Designing a minibinder against a Kurthia RusA family endodeoxyribonuclease

The binder covers a surface made of loops, short stretches of strand and one face of a helix, where prolines and aromatic rings lie among lysines and arginines. The target is a RusA family crossover junction endodeoxyribonuclease from Kurthia.

Target sequence: MNEITFTIDGPVQAQQRPRFSRQNGHVRTYDAKESRTYKAHVTRTASRYAPEQLIDSAIELHVVIYRPLTSDIKRSKIQTTKALSGERKPIKKPDIENLVKGIMDGCTGVLWVDDSLVTKLVAEKVFGEEERAEITIKY

Starting binder, 66 residues: QPPTYELVAAKRRRLDGVSYVILSLEGDGGYEQALYVAADDAELVRRVRAALSPRERRIFDAALAQ

This is the structural model for those sequences.
């Protein structure tokens, strides 16, 4: 059994692009330069841990996604403590599957051949003071 | 349907040699999403800034200046 563990620094960007609100309407974000995207950041991070050959066998993937404390939580020391201990969970969007998919898109072709190789996925969405994703790959 | 977001905070971070302004966006249901804007992607910076309200631009510009 081989194991790779690493951290993707920074807030996880969900795969779905947001649209901004403003006074007279909504505006979509424009296409970013490919090398400057969040996906590229995931790819660069993952590439530092890539095995000599892409994984082409079954993968057990673990992802822990640390979500930011919300303003209502930060207003209360009790709620902040509950959030950081894991007693209070982040139950609002983005959905955990969209966050995980954004990470997997950056790992495909860098760590493993294809997402279909993931036969076991364990994902957690929790609060944390440092927004990040912690990734473990067992193969 | 994709949610509509408002910019509520932004911060500057350097990750793997790229300087980002990372936008914290809050949707109609109160949830937050991150949007990465590379500070050296001038066309993206211009277009994102143009889409923001005057208040949101102050948040964005403060992060750009960091």

All structures here are computed, so every binding effect is a prediction, not a measurement. Each design is compared with the reference, the best so far, which is initially the starting binder. Residues belong to the binder unless marked as the target's.

Problem: Is E32I+D41V predicted to be a poorer binder than the reference?

Solution: Yes, far poorer, with no reliable docking. In the reference, E32 in strand 3 hydrogen-bonds through its backbone to target R67, while loop residue D41 has no lasting contact. Both substitutions remove a negative charge, but these contacts do not explain the drop.

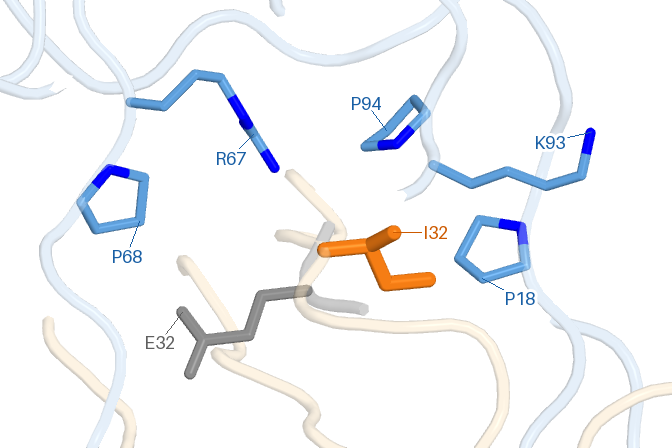
E32I laid onto the reference pose near target R67 and K93, with the old side chain gray, the new one orange and target residues blue. These views use one predicted model apiece and draw its polar contacts as dashes; the text follows the consensus of the predictions, so the two can differ.

Problem: Would P3V+E32D be a predicted gain or loss for binding?

Solution: Neither. V3 forms a backbone hydrogen bond with target R19, which proline only grazed, but Y5 loses its backbone pairing with target R19 and S21. D32 trades the bond to target R67 for a salt bridge with target K92. The exchanges appear to cancel, and the reference stays.

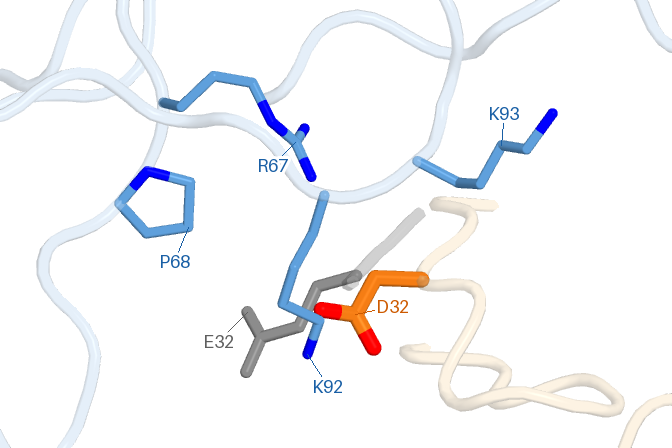
E32D beside target R67, K92 and K93.

Problem: Is L15V+A34R expected to bind more tightly than the reference?

Solution: No, far less tightly, and no convincing complex emerges. L15 in strand 1 rests against target D9 and H41, which valine may be too short to reach. A34 in strand 3 skims target P11, V12 and Q13, where a long, charged arginine may not fit.

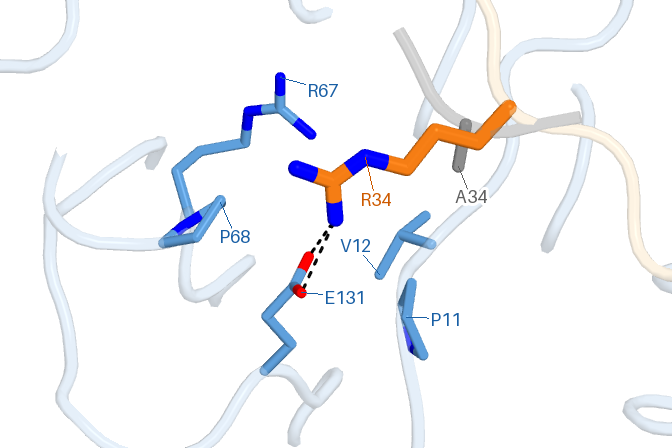
A34R near target P11, V12 and E131.

Problem: Is predicted binding lost with A34M+Y36F+D40Y?

Solution: Yes, it declines sharply. M34 settles against target P11 and Q13, and position 40 stays off the interface. F36 in strand 3 still lies against target P11 and Y38, but lacks the hydroxyl that bonded to the target P11 backbone. That is a plausible cost, though D16 also loses its bond to target T45.

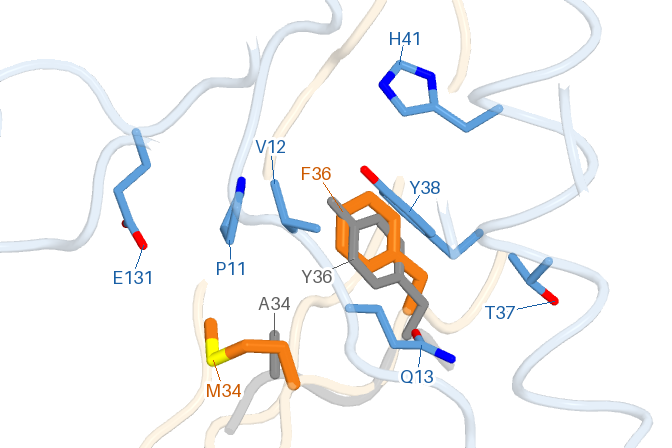
Y36F and A34M among target P11, Q13, Y38 and H41.

Problem: Is Y5L+Y36E a poorer binder in the prediction?

Solution: Yes, much poorer, without a dependable pose. The ring of Y5 in strand 1 covered target P18, and that of Y36 covered target P11. Aromatic rings stack well on prolines, and neither leucine nor glutamate offers that flat face.

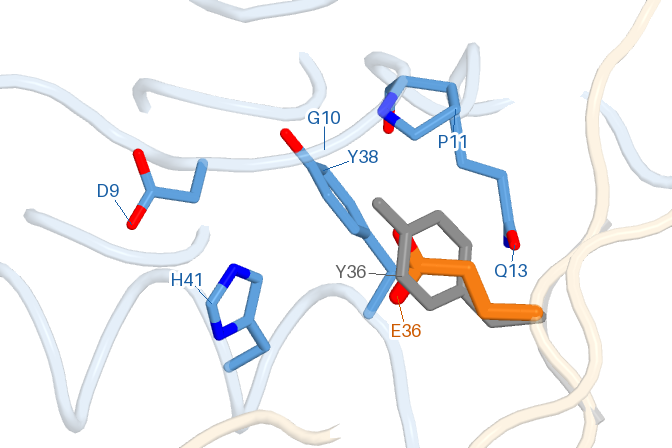
Y36E overlaid on the reference pose near target P11, Q13 and Y38.

Problem: Would E6V+L25S be a gain or a loss for modeled binding?

Solution: A loss. E6 leaned on target S21, and L25 in strand 2 on target P18 and F20. Neither replacement keeps steady contact. Small, polar serine probably leaves that hydrophobic patch poorly covered.

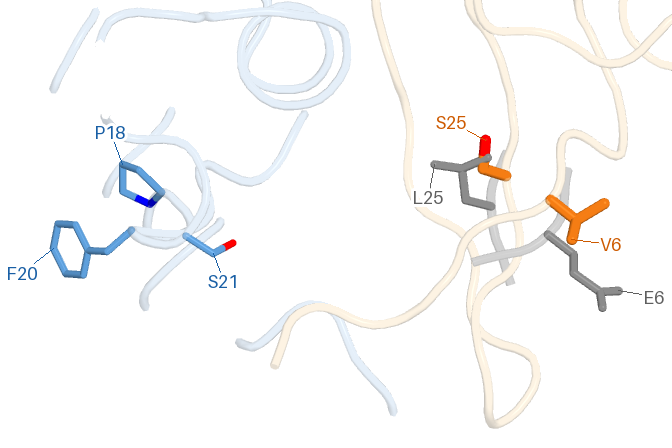
L25S and E6V near target P18, F20 and S21.

Problem: Does Y31M+Q33H+A51Y bind more tightly in the model?

Solution: No, about as tightly, so it is not kept. Y51 in helix 1 newly reaches target F20, R28 and Y30 and bonds to the target T29 backbone. H33 exchanges contact with target A14 for target Q16 and P94. M31 retains target K93 but lets go of target K92 and P94, perhaps offsetting the additions.

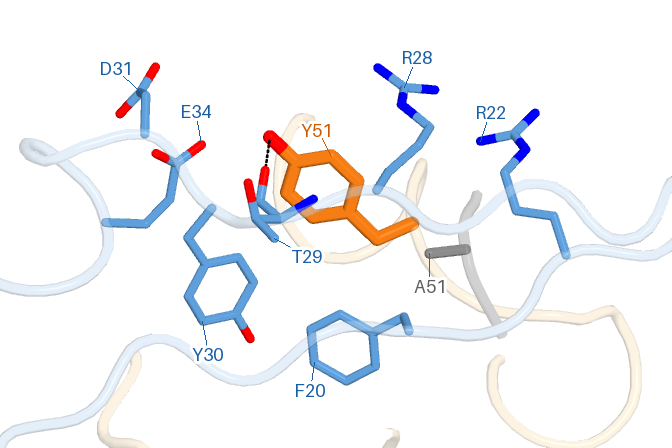
A51Y beside target F20, R28, T29 and Y30.

Problem: Is computed binding lost with L25F+A51S+E56Q?

Solution: Yes, heavily, and the placement becomes uncertain. A51 and E56, both in helices, had no steady contacts, so suspicion falls on L25F. A bulkier ring may crowd target P18 and F20, although this design cannot separate the substitutions.

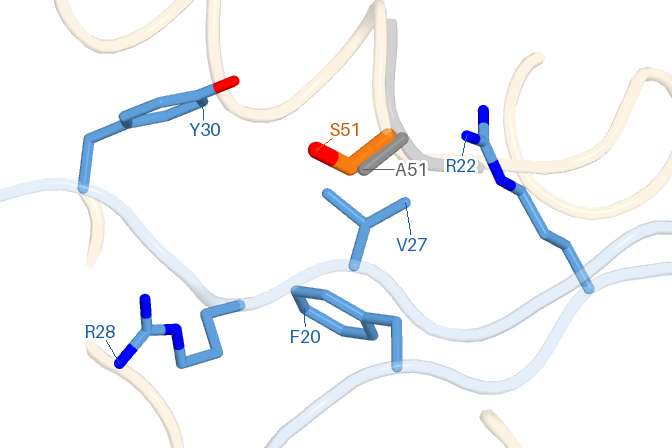
A51S superimposed on the reference pose near target F20, R28 and Y30.

Problem: Is K11R+A34V predicted to be a poorer binder?

Solution: No, it is a better one and becomes the reference. K11 in strand 1 had no stable partner, whereas R11 forms a salt bridge with target E131. V34 fits against target P11 and Q13, which alanine only brushed, and valine's branched shape suits a strand. Either may supply the gain, which comes despite E32 losing its bond to target R67.

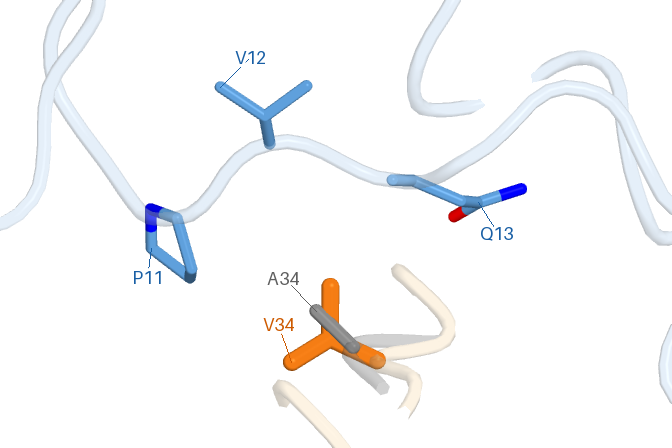
A34V beside target P11, V12 and Q13.

Problem: Would T4V+A38D+L44Q be an expected gain or loss for binding?

Solution: A gain, and all three substitutions carry forward. Loop residue V4 keeps threonine's contacts with target F20 and S21 and adds target V27, suggesting that a nonpolar group suits this spot. Q44 in helix 1 stays against target E34, and its amide adds a hydrogen bond to target T37. D38, like alanine, hardly meets the target.

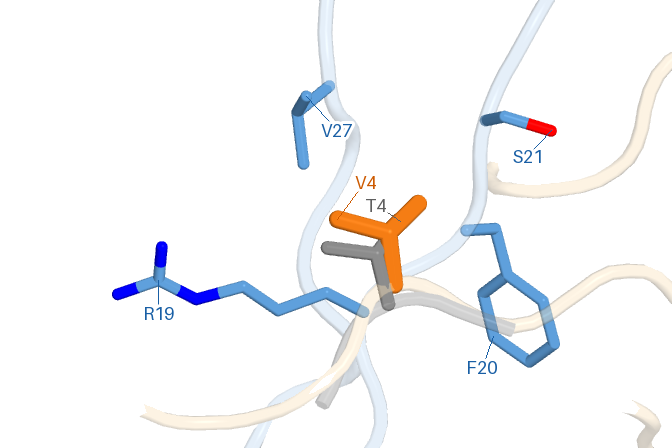
T4V beside target F20, S21 and V27.

Problem: Is I22E+L35E modeled to bind more tightly than the new reference?

Solution: No, far less tightly, with no trustworthy pose. I22 in strand 2 sat on target P11, and L35 in strand 3 on target P18 and Y30. Burying carboxylates against these rings is probably costly.

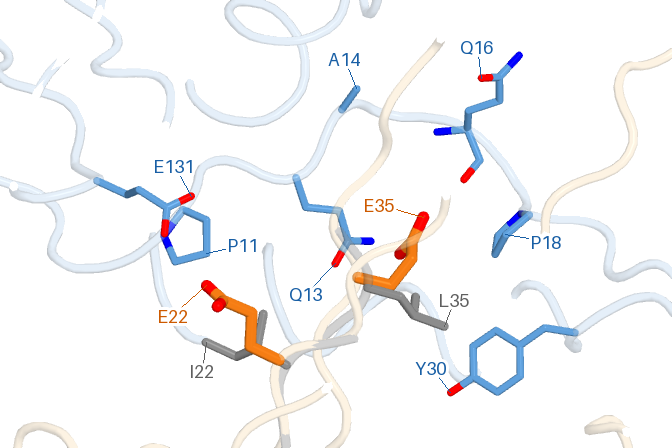
L35E and I22E placed on the reference pose near target P11, P18 and Y30.

Problem: Is predicted binding lost with Y20Q+E56T?

Solution: Yes, it falls steeply, and docking is unreliable. In this reference, Y20 in strand 2 lies against target T37 and H41 and hydrogen-bonds to target R44, while E56 forms a salt bridge with target R28. Glutamine lacks the ring and threonine the charge, so either could matter.

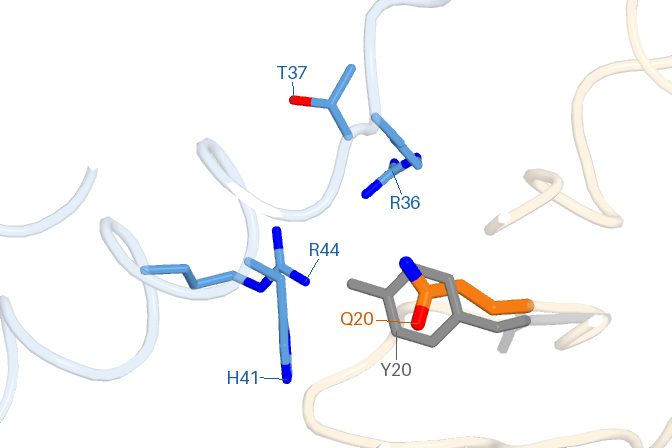
Y20Q near target T37, H41 and R44.

Problem: Is Q33P+S53T expected to be a poorer binder?

Solution: Yes, poorer. Q33 in strand 3 bonded to the target A14 backbone, but P33 only grazes target P94. Proline cannot donate a hydrogen bond and may distort the strand. Position 53 loses a faint touch on target R28, and Y5 loses its backbone pairing.

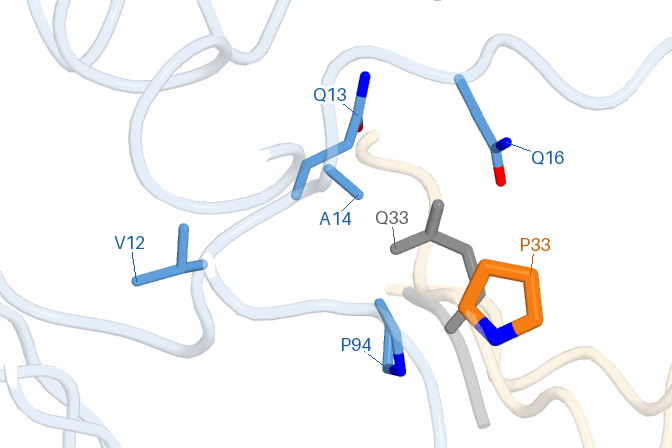
Q33P near target A14, Q16 and P94.

Problem: Would R13Y+Y31E be a gain or a loss for computed binding?

Solution: A loss. Y13 in strand 1 bonds to the backbone of target G10, which arginine scarcely reached. E31, however, keeps only target K93, giving up tyrosine's contact with target P94 and hydrogen bond to target Q16. The missing ring may outweigh the new bond, and D16 also releases target T45.

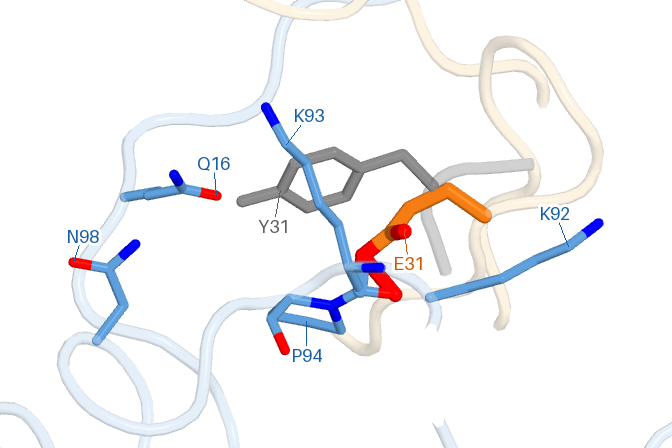
Y31E beside target Q16, K93 and P94.

Problem: Is P3V+Y20Q+Y36V predicted to bind more tightly?

Solution: No, far less tightly, and no credible complex forms. P3 touched target Q16, but P3V was tolerated earlier alongside E32D. The likelier cause is removing the tyrosine rings that cover target T37 and H41, along with their hydrogen bonds to target R44 and P11.

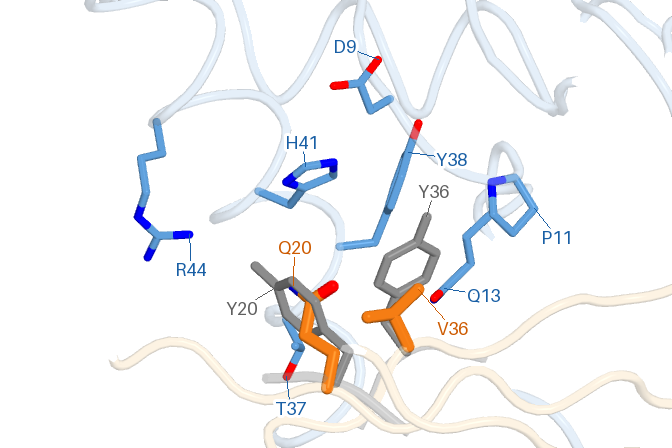
Y36V and Y20Q near target P11, Y38, H41 and R44.

Problem: Is modeled binding lost with D16L+Q33D?

Solution: No, it is gained, and both substitutions are kept. Loop residue D16 had a hydrogen bond to target T45 and a salt bridge with target R48. L16 instead nestles against target R44, T45 and R48, plausibly using the nonpolar stems of the arginines. D33 keeps the bond to the target A14 backbone and adds one to that of target Q15. The credit cannot be divided between them.

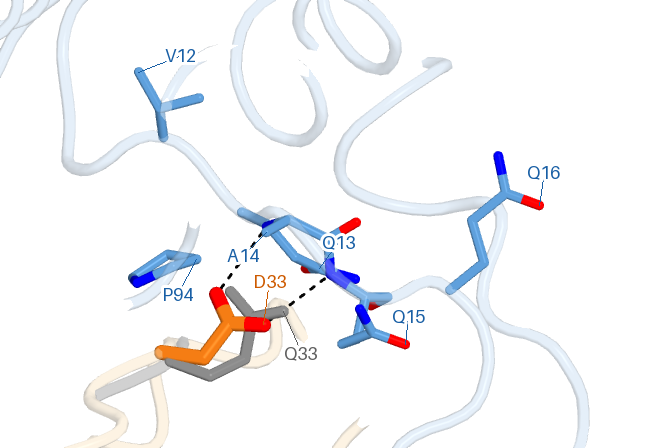
Q33D beside target A14, Q15 and Q16.

This last design, T4V+K11R+D16L+Q33D+A34V+A38D+L44Q, is the best overall. It is predicted to bind far better than the start, with a confidently modeled interface.

Final binder: QPPVYELVAARRRRLLGVSYVILSLEGDGGYEDVLYVDADDAEQVRRVRAALSPRERRIFDAALAQ

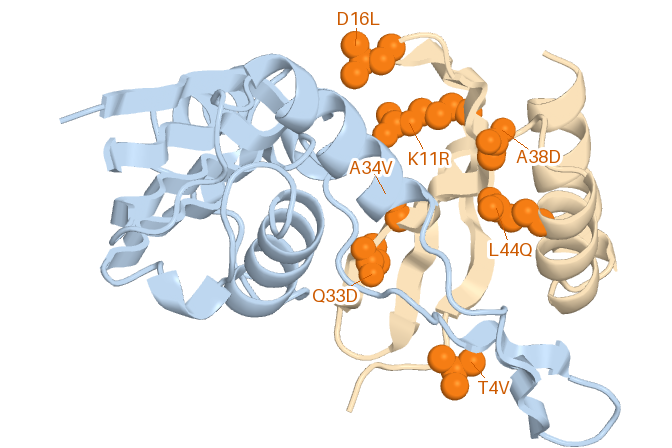
The final complex, with the target pale blue, the binder pale orange and the side chains that differ from the start as orange spheres.

The predictions favor a binder that covers the target's prolines and aromatic rings: Y5, L25 and L35 on target P18, I22 and V34 on target P11, and V4 and L25 on target F20. They also favor tyrosines at 20 and 36, which combine ring contacts with hydrogen bonds, and leucines at 15 and 16 along the target helix. Around these sit the backbone pairing of Y5 with target R19 and S21, and polar partners matched to specific groups: R11 for target E131, D33 for the target A14 and Q15 backbone, and Q44 for target T37.

The predictions argue against charges at 22, 34, 35 or 36, proline at 33, serine or phenylalanine at 25, and replacing Y20 or Y36. Because every design combines substitutions, these position-by-position preferences remain inferences.